# Substitutions in a nanobody designed against pre-mRNA-splicing factor 38

Target, Glomeraceae pre-mRNA-splicing factor 38 (possibly a single domain): MANRTVSDAIAVHGTNPQYLIEKIMRTRIYESLYWKEFCFGLTAETLIDRAIELTSFGGEYGNQKPTEFLCLTLKLLQLQPNKDIVMEFIRNEDYKYLRVLGAFYLRLVGNSLEIYQTLEPLLNDYRKLRKRTSEGDFEIVCVDEFIEELLKEERVCDTILPRMLKRHVLEENGELPLRESVLQGLADEEEKSSDTKDEEQEEEQKEKQEQEGEEEENDLPLR

Starting nanobody, numbered sequentially along the chain: EVQLVESGGGLVQPGGSLRLSCAASGFTISDDALAWFRQAPGKEREGVSGIDLKEGRTYYADSVKGRFTISSDNAKNTVYLQMNSLRPEDTAVYYCARLDPDYDGFLNDLLYPYWGKGTLVTVSS

The predicted pose of the binder on its target:
């Protein structure tokens, strides 16, 4: 059946990657016109064409309809594109909805370290997105606000997110710098032409350790 | 009322074995999915193994594959975790949890609204 993950799917979080989208939502996606008409036969490359056509993102709206964004998310979970392709989505500066689709996918399948390292640099992207509300209307959410939701909230776009290690655990292991230090670096790069000084320097404390580790993770990104 | 009661924890030497039990009441496990989670002192809770009895699937964290086996006895309404080749890093409180029926048994503790009180497993020489 077209709705099933291929038999050689690589497990994510101890399960078939499609199961990261809850059962009732997957059923609604499979039954939607958008899925039936536009999602069959997509490859990771042809999915890009659908993603750049997006004019909104979100979860479920109206009378239990999945957004096109959520449909494309499920297709990505079926395809399991290699990491280089996901990074191309995320690093694409021209198409904001392609970027946030890649970010959402990485948040679902990535390990904690790569999620923080890849998504936190996006906190300098202030472009406006249209979020489809549950009532079917639109509200404005900026890219940086959406990235913050992915890092902090338990549920985004009607999807329960896999558990991440808390940032301070990775900071204590020396794998991540302090988040204030990361945000300060982004602000300094933006302010180079203005020569503005920031008073919040150095969150370093003697009991903290700054170790940046490179760990290769399997398909199970969280502990 | 839904209840999950774990038992079978204890002290064991490295390389040893234990069998944990999770006795369920207030629902019939044969139509449900359950999982084992564990939490070591000072660490985040993590998924260990799960069983979806309606769909007939089992799943395991990579750290325990090949060493742990999840099973059930539907007549006793009980799920088991057979833990072999135990290591000191397996030391934790082990919890049994019941999956929200809207989800497909993936090892994220946020999907599990019902939890037992846990049973302590200590692996040390």
């Amino acid at each position: 059946m077209a709705n099933r993950t291929v038999s050689d799917a690589i497990a994510v979080h101890g399960t078939n990657p499609q199961y990261l989208i809850e059962k009732i939502m997957r059923t609604r996606i499979y039954e939607s016109l958008y899925w039936k008409e536009f999602c069959f036969g997509l490859t990771a490359e042809t999915l890009i064409d659908r993603a750049i056509e997006l004019t909104s993102f979100g979860g479920e709206y109206g009378n239990q309809k999945p957004t096109e964004f959520l449909c494309l998310t499920l297709k990505l979970l079926q395809l399991q594109p290699n990491k280089d392709i996901v990074m191309e989505f995320i690093r694409n500066e021209d198409y904001k909805y392609l970027r946030v689709l890649g970010a959402f996918y990485l948040r679902l399948v990535g390990n904690s370290l790569e999620i923080y390292q890849t998504l936190e640099p996006l906190l300098n992207d202030y472009r406006k997105l249209r979020k489809r509300t549950s009532e079917g209307d639109f509200e404005i959410v900026c890219v940086d606000e959406f990235i913050e939701e992915l890092l902090k909230e338990e549920r985004v776009c009607d999807t329960i997110l896999p558990r991440m290690l808390k940032r301070h655990v990775l900071e204590e292991n020396g794998e991540l710098p302090l988040r204030e230090s990361v945000l300060q670096g982004l602000a300094d790069e933006e302010e180079k032409s203005s020569d503005t000084k920031d008073e919040e320097q150095e969150e370093e404390q003697k009991e903290k350790q700054e170790q940046e580790g490179e760990e290769e993770e399997n398909d199970l990104p969280l502990r | 009322e839904v209840q999950l009661v774990e038992s079978g924890g204890g002290l064991v030497q490295p390389g040893g074995s234990l069998r944990l039990s999770c006795a369920a009441s207030g629902f019939t496990i044969s139509d449900d999915a359950l999982a084992w989670f564990r939490q070591a002192p000072g660490k985040e809770r993590e998924g260990v193994s799960g069983i979806d009895l309606k769909e007939g699937r089992t799943y395991y964290a990579d750290s325990v594959k090949g060493r742990f086996t999840i099973s059930s006895d539907n007549a006793k309404n009980t799920v088991y975790l057979q833990m072999n080749s135990l290591r000191p890093e397996d030391t934790a409180v082990y919890y049994c949890a019941r999956l929200d029926p809207d989800y497909d048994g993936f090892l994220n503790d946020l999907l599990y609204p019902y939890w037992g009180k846990g049973t302590l497993v200590t692996v040390s020489s």

The target site comprised two stretches. One ran from a loop around H13 and T15 into helical residues Y19, L20, K23 and R26; the other was a loop region including E154 and I160 to R163. The nanobody engaged them mainly through CDR3, with CDR2 alongside. All structures and outcomes here were computed, and none was measured.

## D104G

D104, in the binder's CDR3, lay against target Y19 and K23 and formed salt bridges with K23 and R26. Predicted binding after D104G was much weaker. No reliable complex emerged, probably because glycine gave up both the charge pairing and the side-chain packing.

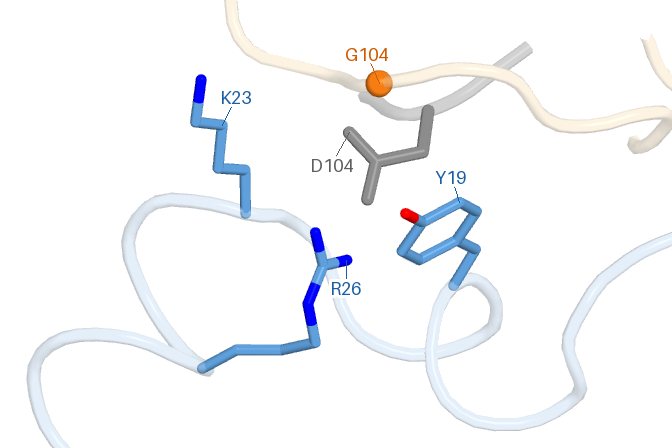
D104G near target Y19, K23 and R26, with the old side chain gray, the new one orange and target residues blue. Dashes in these pictures mark polar contacts in a single prediction; the description keeps to bonds found in a majority of the models.

## Y103W

The neighboring Y103 contacted target E22 and I160. On this prediction, Y103W would make binding far weaker. The model could not place the variant with confidence; the larger indole may have fitted poorly between the two stretches.

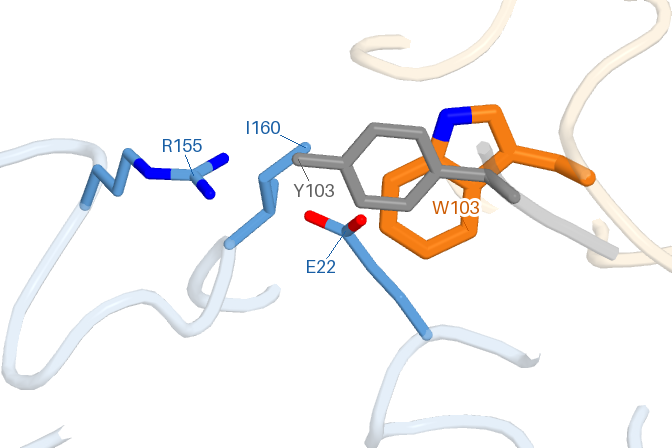
Y103W with target E22, R155 and I160.

## F106Y

F106, also in CDR3, rested on target T15 and L20. F106Y likely made the nanobody a tighter binder, and it became the working design. Tyrosine kept both contacts, reached target P162 and hydrogen-bonded to the I160 backbone, while binder R57 gained a hydrogen bond to target T15. Adding a polar contact without sacrificing the ring's packing plausibly explained the gain.

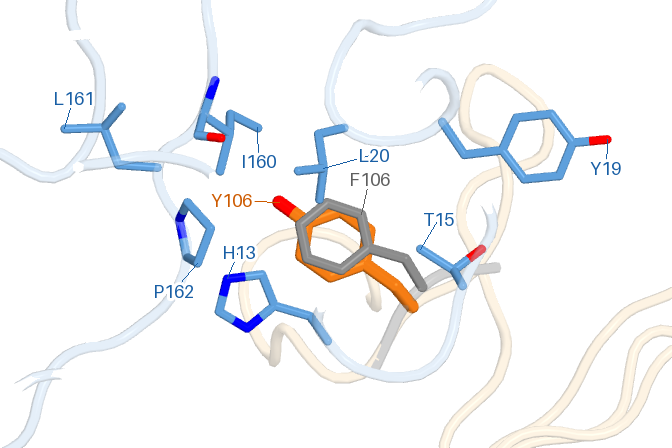
F106Y among target T15, L20, I160 and P162.

## L107Y

CDR3 residue L107, whose backbone had bonded to target H13 in the starting model, only grazed H13 in the working design. Computed binding after L107Y was much weaker, with no dependable binding mode. The aromatic ring may have disturbed the loop, although so slight a contact did not explain the loss.

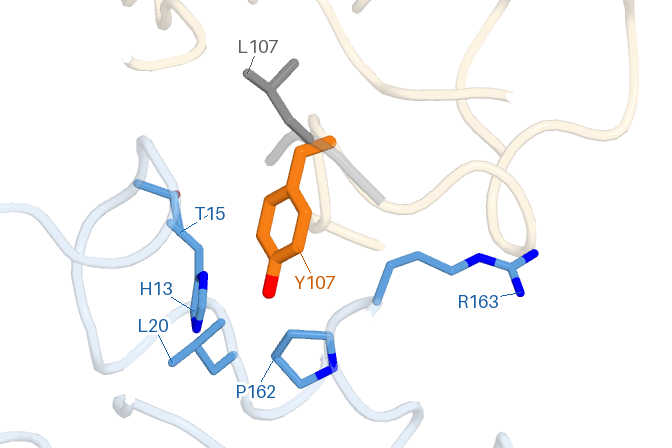
L107Y with target H13, T15, L20, P162 and R163.

## L107S

The same leucine beside target H13 was next replaced with a small polar residue. The prediction was that L107S would greatly weaken binding, and the complex was again uncertain. Since both larger and smaller replacements fared badly, leucine's shape may have helped to organize CDR3.

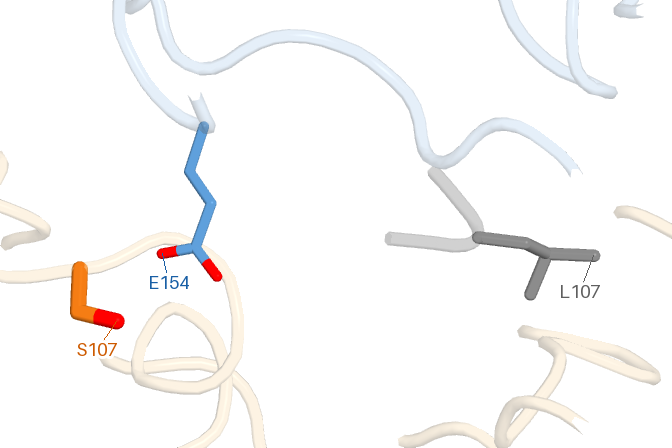
L107S, laid onto the earlier design's pose, with target E154.

## Y59F

Y59, in CDR2, made marginal contact with target G14. Y59F was expected to give a tighter binder and was carried forward with F106Y. Phenylalanine touched G14 just as lightly, but binder D102 gained a main-chain hydrogen bond with target K23. The local contacts did not account for the improvement; a small shift in the binder's seating was one possibility.

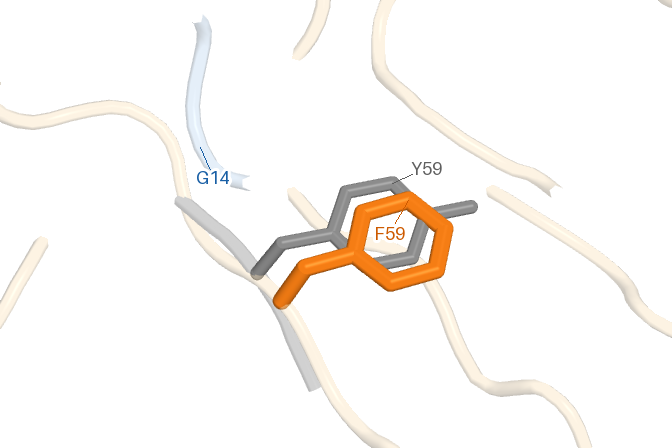
Y59F beside target G14.

## L107Y on the Y59F/F106Y background

L107 still only brushed target H13 when tyrosine was tried again. Modelled binding after L107Y was far weaker than for the working design. No credible complex formed, suggesting that the preference for leucine held with either residue at binder position 59.

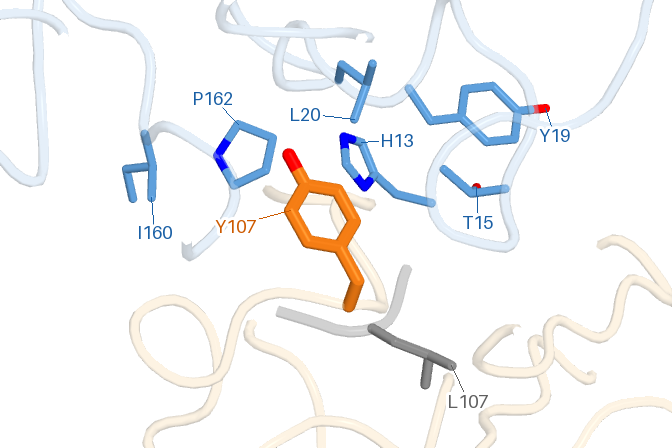
L107Y with target H13, T15, Y19, L20, I160 and P162.

## Y106N

Binder Y106 now lay against target H13, T15, Y19 and L20. According to the prediction, Y106N would weaken binding. Asparagine retained only T15. Binder D102 gained contact with target E22, but hydrogen bonds from binder Y103 to target R155 and from binder N108 to the target L161 backbone disappeared. A short polar side chain was probably unable to cover this partly hydrophobic patch.

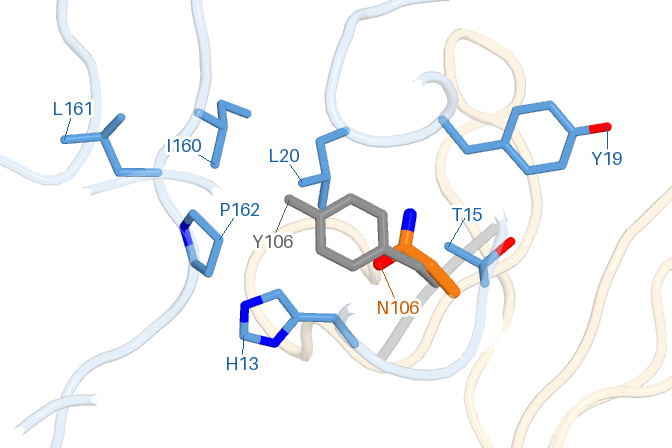
Y106N among target H13, T15, Y19 and L20.

## L110R

L110, late in CDR3, contacted target E154, I160 and R163. L110R likely yielded a looser binder than the working design. Arginine kept these contacts and added hydrogen bonds to the target backbone at L161 and P162, but brought its positive charge close to target R107 and R163. Repulsion may have outweighed the new bonds.

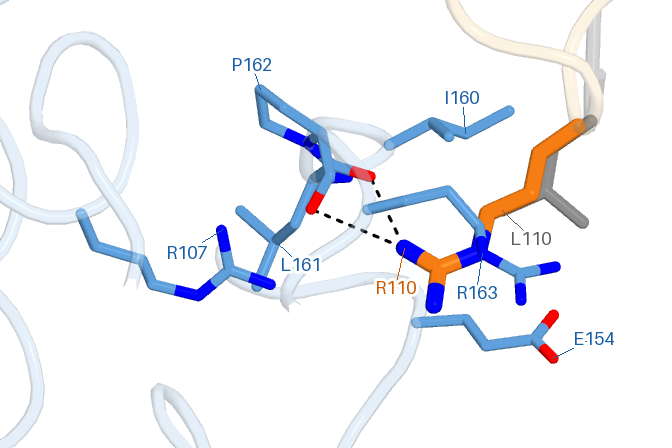
L110R with target R107, E154, I160, L161, P162 and R163.

## D104P

In the working design, binder D104 packed against target Y19 and K23 and paired with R26. Predicted binding after D104P was much weaker, and the pose was unreliable. Like glycine, proline removed the carboxylate, consistent with a need for negative charge here, although either residue could also have altered the loop's conformation.

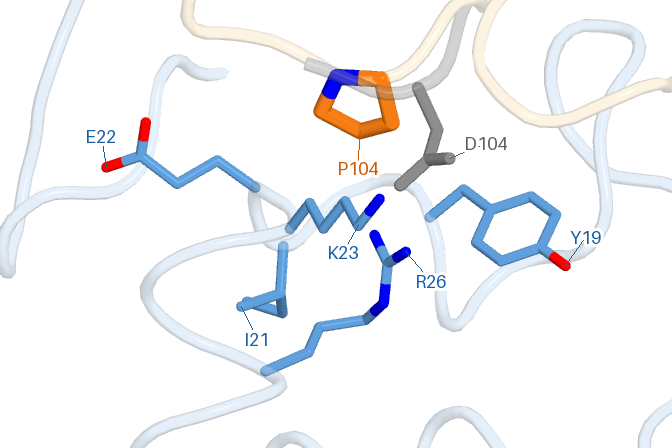
D104P near target Y19, K23 and R26.

## R57K

R57, in CDR2, hydrogen-bonded to target T15 and lay against Y19. In the model, R57K would reduce binding strength. Lysine lost the hydrogen bond and scarcely reached Y19. Because the charge was conserved, the reach and flat guanidinium group of arginine were probably what mattered.

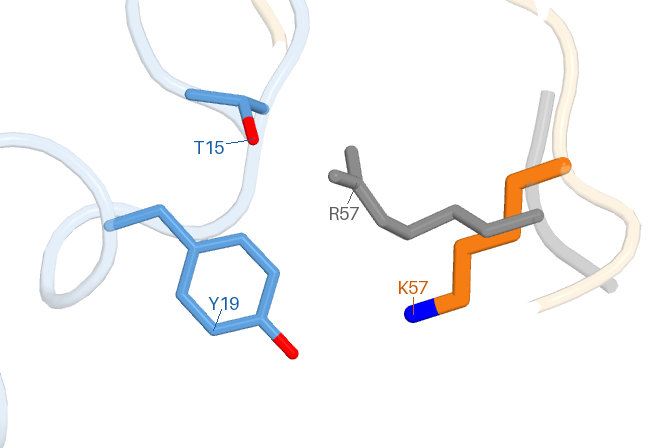
R57K with target T15 and Y19.

## N108A

CDR3 residue N108 formed a hydrogen bond with the backbone of target L161. N108A was predicted to give a far looser binder. The variant had no trustworthy placement, suggesting that the amide helped to anchor the loop in a way a methyl group could not.

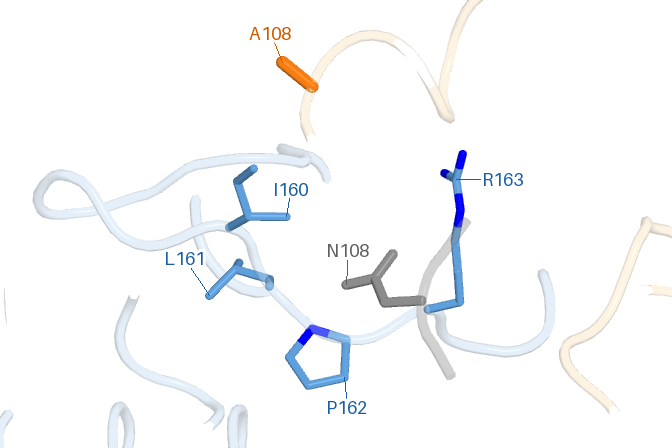
N108A, laid onto the earlier design's pose, with target I160, L161, P162 and R163.

## G105E

G105, in the middle of CDR3, hydrogen-bonded through its backbone to target T15. Computed binding after G105E was much weaker, and no convincing complex was obtained. This close approach may have left no room for glutamate, or required a backbone conformation favored by glycine.

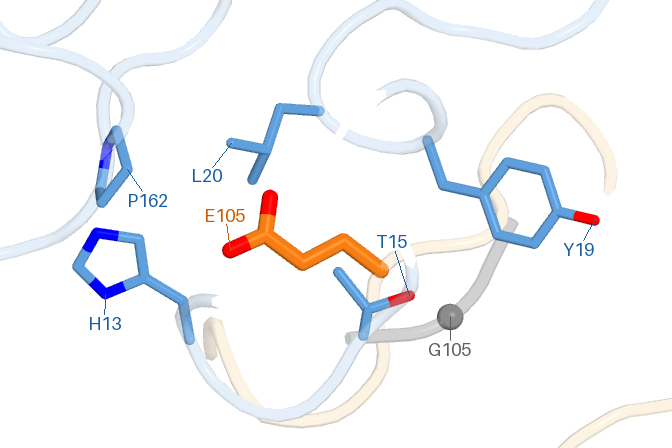
G105E among target H13, T15, Y19, L20 and P162.

## Y106I

Binder Y106 covered target H13, T15, Y19 and L20. On this prediction, Y106I would make binding much stronger, and it joined Y59F in the working design. Isoleucine kept all four contacts and added target P17, while binder F59 came to rest on T15.

There were apparent costs: binder Y103 lost its contacts with target R155 and I160, and binder N108 its bond to L161. Binder R45 and K54 also approached like charges on target R163 and K23, respectively. Taken with the phenylalanine, tyrosine and asparagine results, the gain suggested that this patch rewarded nonpolar bulk, with a compact branched shape fitting better than a ring.

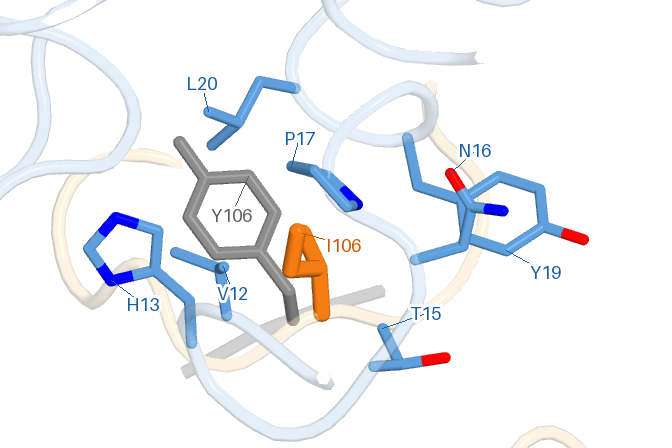
Y106I among target H13, T15, P17, Y19 and L20.

## E55I

E55, in CDR2, lightly touched target Y19. E55I likely left the nanobody neither tighter nor looser as a binder, and it was not retained. Isoleucine made no persistent target contact, as might be expected at the edge of an interface.

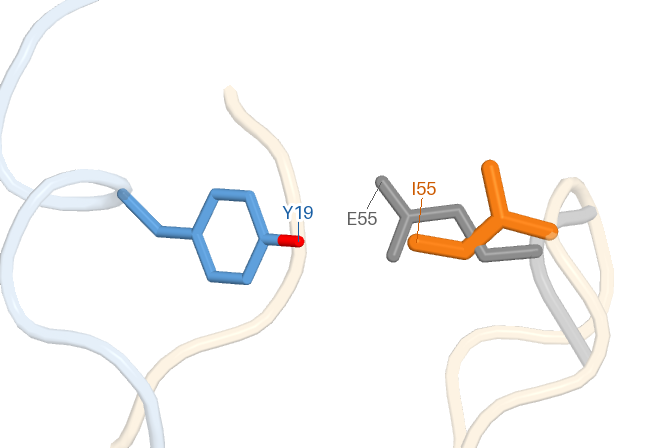
E55I near target Y19.

## Final design and what the target favors

The best design carried Y59F/F106I relative to the start, with position 106 reached by way of tyrosine. Its interface was confidently modelled, and its predicted binding was far stronger than that of the starting nanobody.

Final sequence: EVQLVESGGGLVQPGGSLRLSCAASGFTISDDALAWFRQAPGKEREGVSGIDLKEGRTFYADSVKGRFTISSDNAKNTVYLQMNSLRPEDTAVYYCARLDPDYDGILNDLLYPYWGKGTLVTVSS

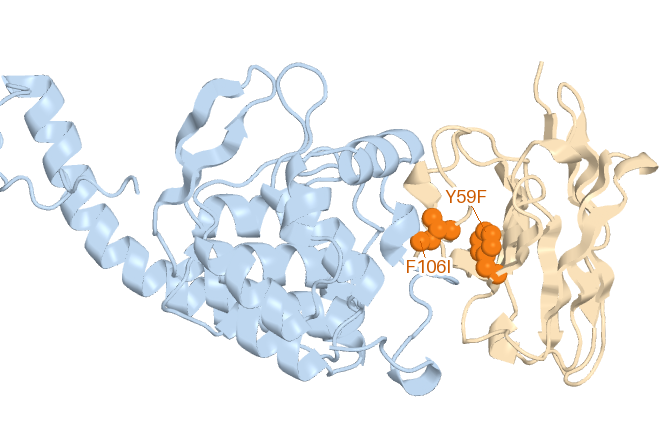
The final complex, with the target pale blue, the binder pale orange and the Y59F/F106I side chains as orange spheres.

The predictions favored an interface carried by CDR3, with a branched hydrophobic residue at binder position 106 against target H13, T15, P17, Y19 and L20. Around it they favored keeping Y103 against target I21 and E22, acidic D104 opposite target R26, glycine at 105 and leucine at 107. The amide of binder N108 was also preferred, and in the final model it bonded to the target I160 backbone. Binder D109, paired with target R163, and L111, against I160, contributed contacts but were never varied. In CDR2, arginine was favored at 57 and phenylalanine at 59, whereas the one change at 55 made little difference.

The predictions argued against removing the acid at binder position 104, enlarging 103 or 105, putting tyrosine or serine at 107, and placing a short polar residue at 106. At 110 they favored uncharged leucine over a positive charge close to target R107 and R163.